A phenylalanine sits at the heart of this site, beside a tryptophan and a tyrosine, with acidic residues around them. The target is a DNA mimic protein DMP19 C-terminal domain-containing protein from Bacteroidota, and the design is a 78-residue minibinder. All structures and binding outcomes here are computed, not measured.

Target sequence: MTRDEAQDSWEKIVDLGFSYYNKLNREQRVWFNVEPLTTDGLWDHYINYGADKNADTIEDLEYLNFSSVANQLRKFNKTYFPNGVPEGPDARQEEFDKFDEDQLEEDIEKMDDRFWKVSDDLENALVEHINNTGIGK

Starting binder: SLEELEKMSREELEELLEELREELKEVKKELKEAEKEYPDDDPIVIALKEIVEELREMIYYTFYVMMRKGYLGRKKRR

Each mutant is built on the baseline, the best design so far. Edited residues belong to the binder, and the partners they touch belong to the target.

## R56F

What happens when R56F replaces Arg56, which forms a salt bridge from helix 3 to the target's Asp90? The edit is computed to be unfavorable. Phe56 lies against Pro89 and Asp90, but this packing apparently does not repay the lost charge pair.

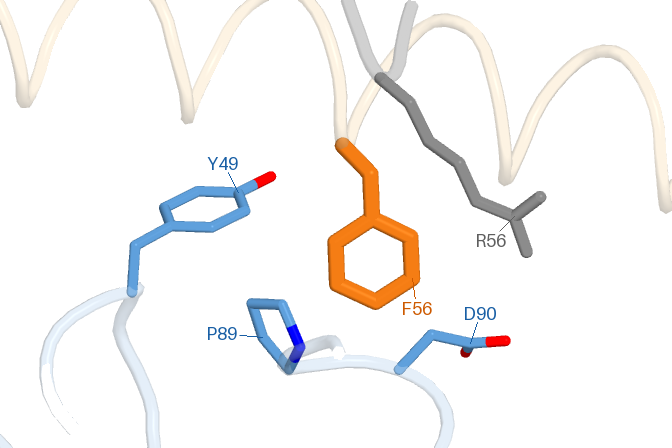
R56F near target Tyr49, Pro89 and Asp90, with the old side chain gray, the new one orange and target residues blue. Throughout, dashed lines are the polar contacts of just the one model drawn; a bond that most other predictions lack is treated as absent in the text.

## F63L

Phe63, on helix 3, rests against the target's Phe18, Asn48 and Tyr49, so how does F63L fare? The computed effect is unfavorable. Leu63 keeps Asn48 and Tyr49 but loses Phe18, suggesting that a broad ring covers this surface better.

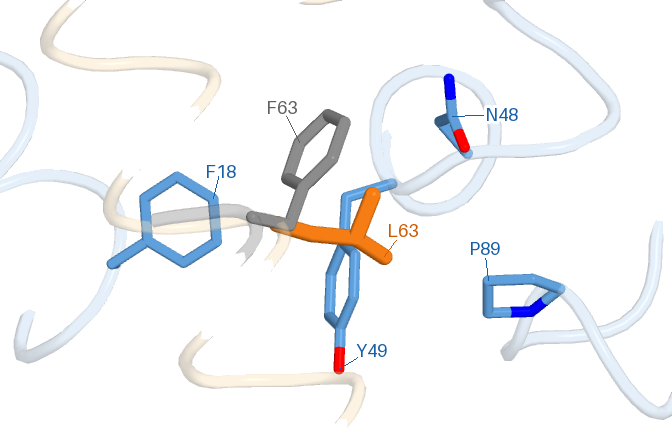
F63L beside target Phe18, Asn48 and Tyr49.

## R68F

What does R68F do on helix 3, where Arg68 touches Val14 and pairs with the target's Glu11 and Asp15? It is computed to be unfavorable. Phe68 retains a backbone hydrogen bond to Gln7 and packing against Glu11 and Val14. The salt bridges vanish, and a neutral ring probably suits this acidic patch poorly.

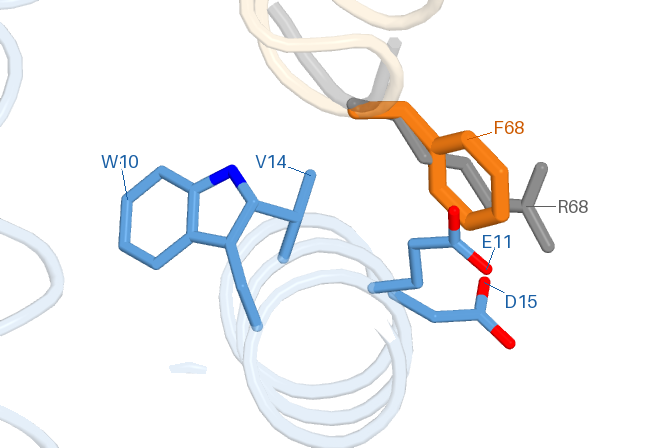
R68F near target Glu11, Val14 and Asp15.

## G73P

The backbone of loop residue Gly73 hydrogen-bonds to the target's Asp40, so what follows from G73P? This mutant is computed to be unfavorable. Pro73 only grazes the target, although binder Leu72 now meets Asp40. Proline is rigid and lacks an amide hydrogen, either of which could explain the missing bond.

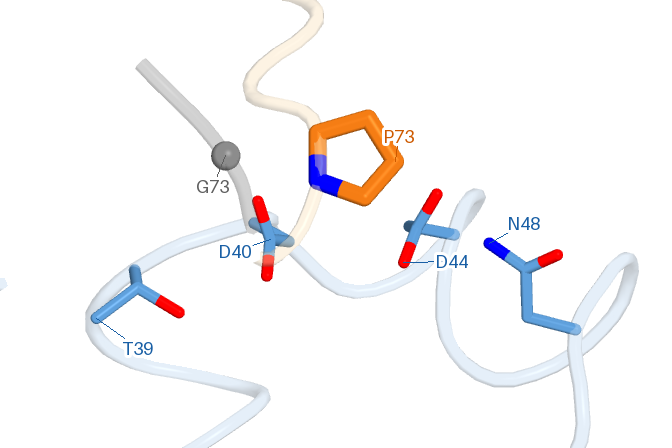
G73P near target Thr39, Asp40, Asp44 and Asn48.

## K28Y+G73I

How does K28Y+G73I fare, changing both the helix 2 lysine paired with Asp90 and the glycine bonded to Asp40? Together the edits are computed to be unfavorable. Both new residues make little contact, the binder shifts, and its Phe63 leaves Asn48 and Tyr49. Either edit could be responsible.

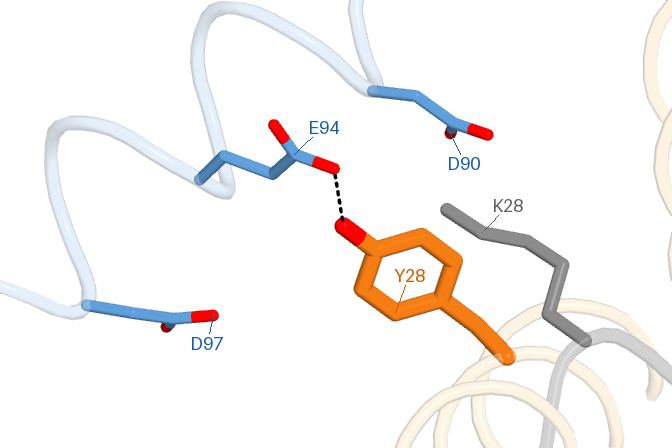
K28Y near target Asp90, Glu94 and Asp97.

## R56W

What if R56W puts tryptophan in place of the arginine paired with Asp90? The edit is computed to be favorable and joins the baseline. Trp56 lies against Pro89 and Asp90, as phenylalanine did, so the partners alone do not explain the difference. The larger ring may bury more surface.

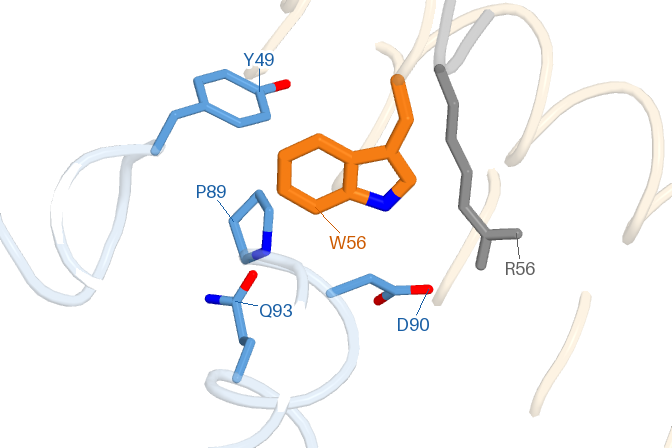
R56W beside target Tyr49, Pro89, Asp90 and Gln93.

## M67I+R68L

On helix 3, Met67 nestles among Trp10, Val14, Phe18 and Phe32, while Arg68 pairs with Glu11 and Asp15. What comes of M67I+R68L? The computed result is strongly unfavorable. The binder cannot be placed reliably, so its contacts are unknown. Branching at 67, lost charge at 68 or both may contribute.

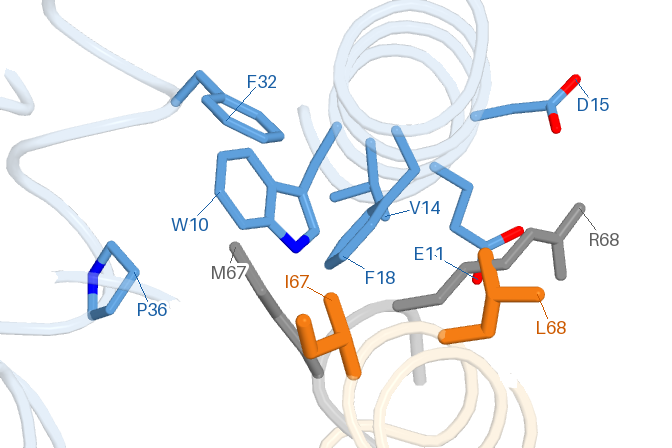
M67I+R68L near target Trp10, Glu11, Asp15, Phe18 and Phe32.

## R68K

How does R68K, which keeps the positive charge facing Glu11 and Asp15, compare? It is computed to be favorable and is carried forward with R56W. Lys68 preserves the packing, the backbone bond to Gln7 and the Asp15 salt bridge, but no longer pairs with Glu11. These contacts leave the gain unexplained, though lysine may fit more easily.

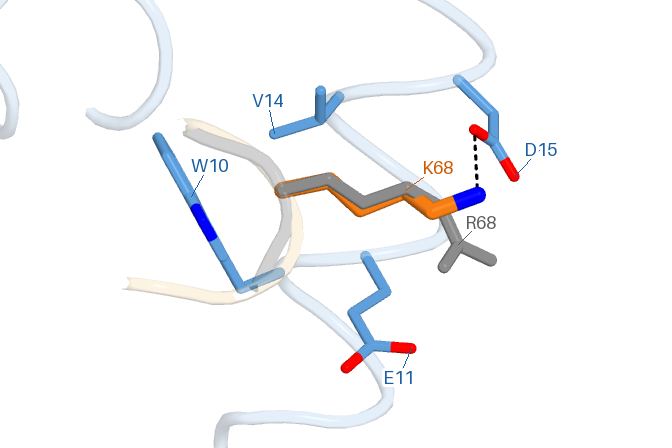
R68K beside target Glu11, Val14 and Asp15.

## F63M

With Phe63 now resting on Asn48 and Tyr49, what does F63M do? The edit is computed to be strongly unfavorable. Met63 touches the same partners, but binder Tyr60 loses its backbone hydrogen bond to Tyr49. A flexible chain may brace this region less well than a ring.

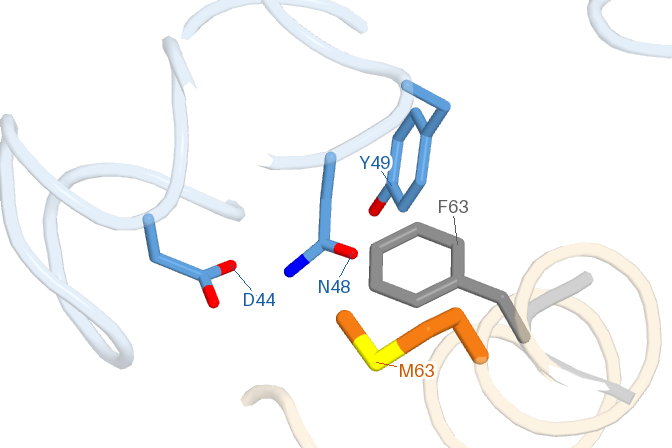
F63M near target Asp44, Asn48 and Tyr49.

## K69R+R74A

Lys69 on helix 3 just brushes Gln7, while loop residue Arg74 lies against Trp116 and bonds to Thr39, backbone to backbone. How does K69R+R74A fare? Its computed effect is strongly unfavorable. Arg69 remains peripheral and Ala74 has no lasting contact. Binder Trp56 gains hydrogen bonds to Tyr49 and Asp90, while Tyr60 loses its bond to Tyr49. A loosened loop is a plausible cause, though neither edit is tested alone.

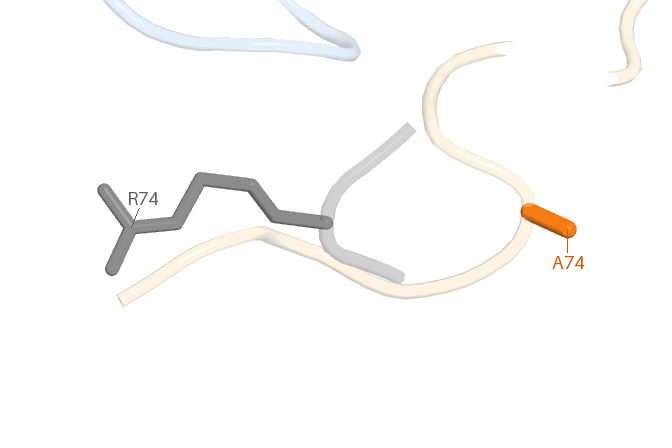
R74A, with the old binder laid onto the new pose and no target residue close enough to draw.

## I59R

What does I59R bring to a helix 3 position that only skims Tyr49? The mutant is computed to be strongly unfavorable. Arg59 hydrogen-bonds to Tyr49 and pairs with Asp90, but the binder moves and its Arg21 loses a hydrogen bond to Asn48. The rearrangement may cost more than the new contacts return.

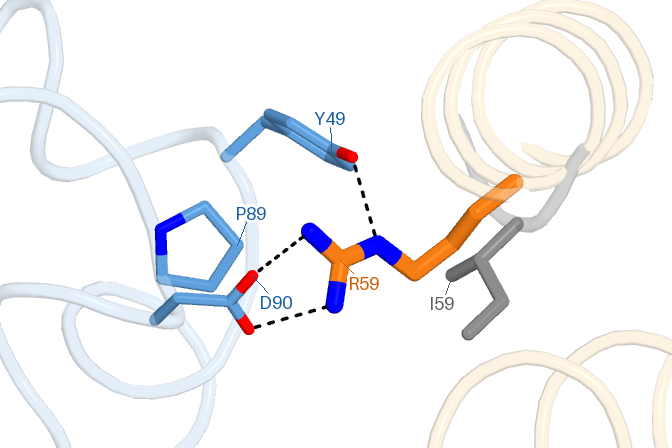
I59R near target Tyr49, Pro89 and Asp90.

## M67Y

In this baseline Met67 sits against Trp10, Phe18 and Phe32, so what follows from M67Y? It is computed to be strongly unfavorable. Tyr67 adds Val14 and Pro36 as partners and hydrogen-bonds to the Phe32 backbone, yet the binder shifts. The ring may be too bulky to sit comfortably here.

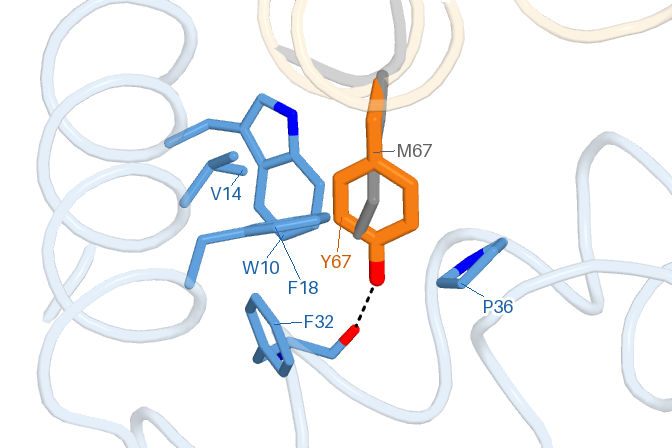
M67Y among target Trp10, Val14, Phe18, Phe32 and Pro36.

## Y60F+M67Y

What if Y60F+M67Y combines that edit with removing the hydroxyl from Tyr60, the helix 3 residue against Phe18 and Tyr49? The pair is computed to be strongly unfavorable. Phe60 keeps the old contacts, while Tyr67 reaches Pro36 but lacks methionine's backbone bond to Trp10. M67Y alone could account for the result, leaving the hydroxyl's value unclear.

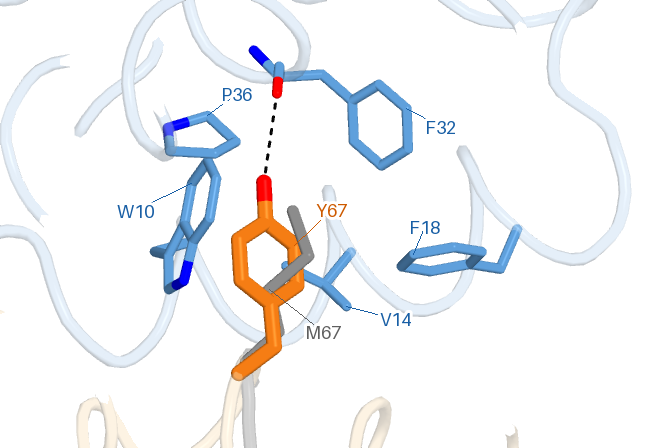
M67Y in the double mutant, near target Trp10, Phe18 and Phe32.

## K28H+K68Q

How does K28H+K68Q fare, replacing the lysines paired with Asp90 and Asp15? The computed outcome is strongly unfavorable. His28 touches Gln93 and hydrogen-bonds to Asp97, and Gln68 hydrogen-bonds to Asp15. Salt bridges appear elsewhere, but binder Tyr60 and Gly73 lose backbone bonds. Neutral groups may be poor substitutes for charge here, though the edits cannot be separated.

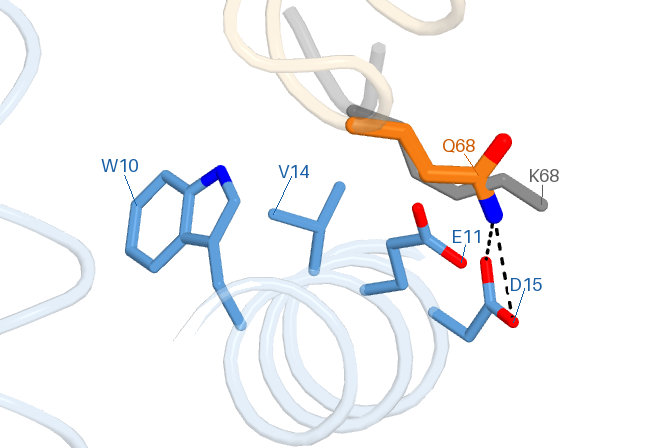
K68Q near target Glu11, Val14 and Asp15.

## K28R+F63I

What does K28R+F63I do, with Lys28 facing Asp90 and Phe63 covering Asn48 and Tyr49? It is computed to be strongly unfavorable. Arg28 pairs with Asp90, Glu94 and Asp97, but Ile63 loses Tyr49, as does the backbone bond from binder Tyr60. The other edits at 63 suggest the missing ring as a cause, without proving it.

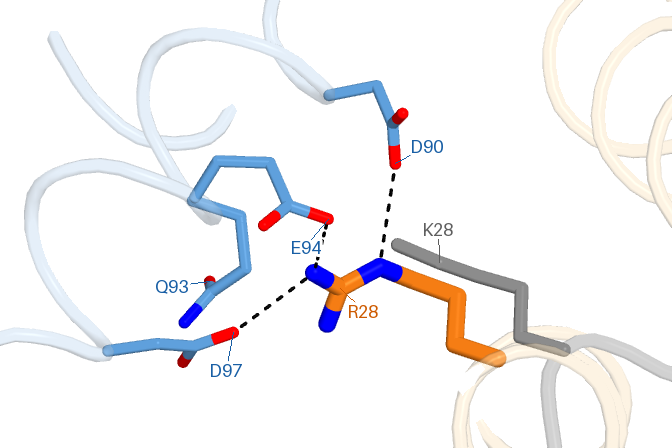
K28R near target Asp90, Gln93, Glu94 and Asp97.

## Y71W+L72K

In the loop, Tyr71 has no persistent partner and Leu72 only brushes Thr39 and Asp40. What comes of Y71W+L72K? The mutant is computed to be favorable, and both edits are kept. Trp71 settles against Arg3, Glu35, Glu123 and Val127 and hydrogen-bonds to Thr38, while Lys72 makes no stable contact.

The binder shifts, losing the backbone bonds from its Tyr60 and Gly73. Its Phe63 regains Phe18 and its Arg10 pairs with Asp40, although its Glu14 also nears that acid. A new tryptophan anchor probably helps, but Lys72 may contribute too.

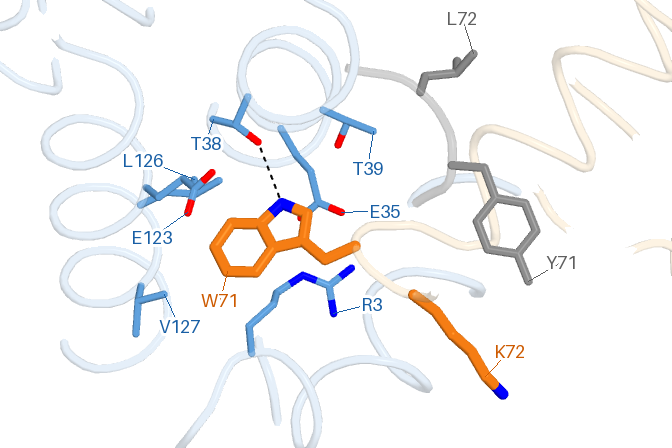
Y71W+L72K near target Arg3, Glu35, Thr38, Glu123 and Val127, with the old binder laid onto the new pose.

## What the target wants

The best design carries R56W+R68K+Y71W+L72K and is computed to be far more favorable than the start.

Final binder: SLEELEKMSREELEELLEELREELKEVKKELKEAEKEYPDDDPIVIALKEIVEELWEMIYYTFYVMMKKGWKGRKKRR

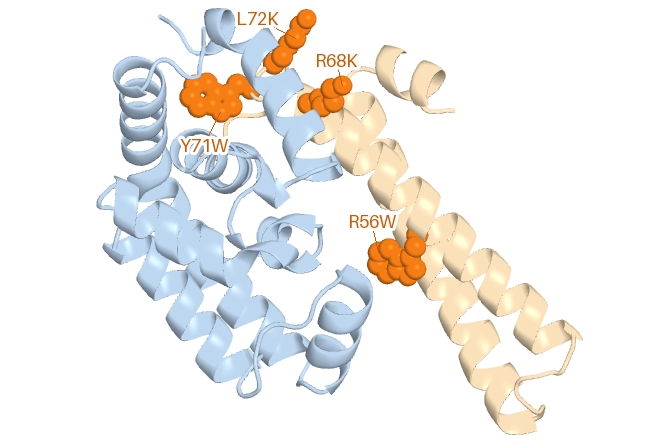
The final complex, with the target pale blue, the binder pale orange and the side chains changed by R56W+R68K+Y71W+L72K as orange spheres.

The predictions favor a helix that sets Tyr60, Phe63, Tyr64 and Met67 around the target's Phe18, with an aromatic ring at 63 and a slender, flexible chain at 67. They favor tryptophan at 56, against Pro89, and Trp71 together with Lys72 in the loop. Positive side chains meet the acidic rim: Lys28 pairs with Asp90 and Glu94, Lys68 with Asp15, and Arg74 with Glu123.

They disfavor nonaromatic replacements at 63, tyrosine at 67, phenylalanine at 56, arginine at 59, proline at 73 and uncharged residues at 68. Added contacts alone are a poor guide, since several mutants gain partners while their predicted binding worsens.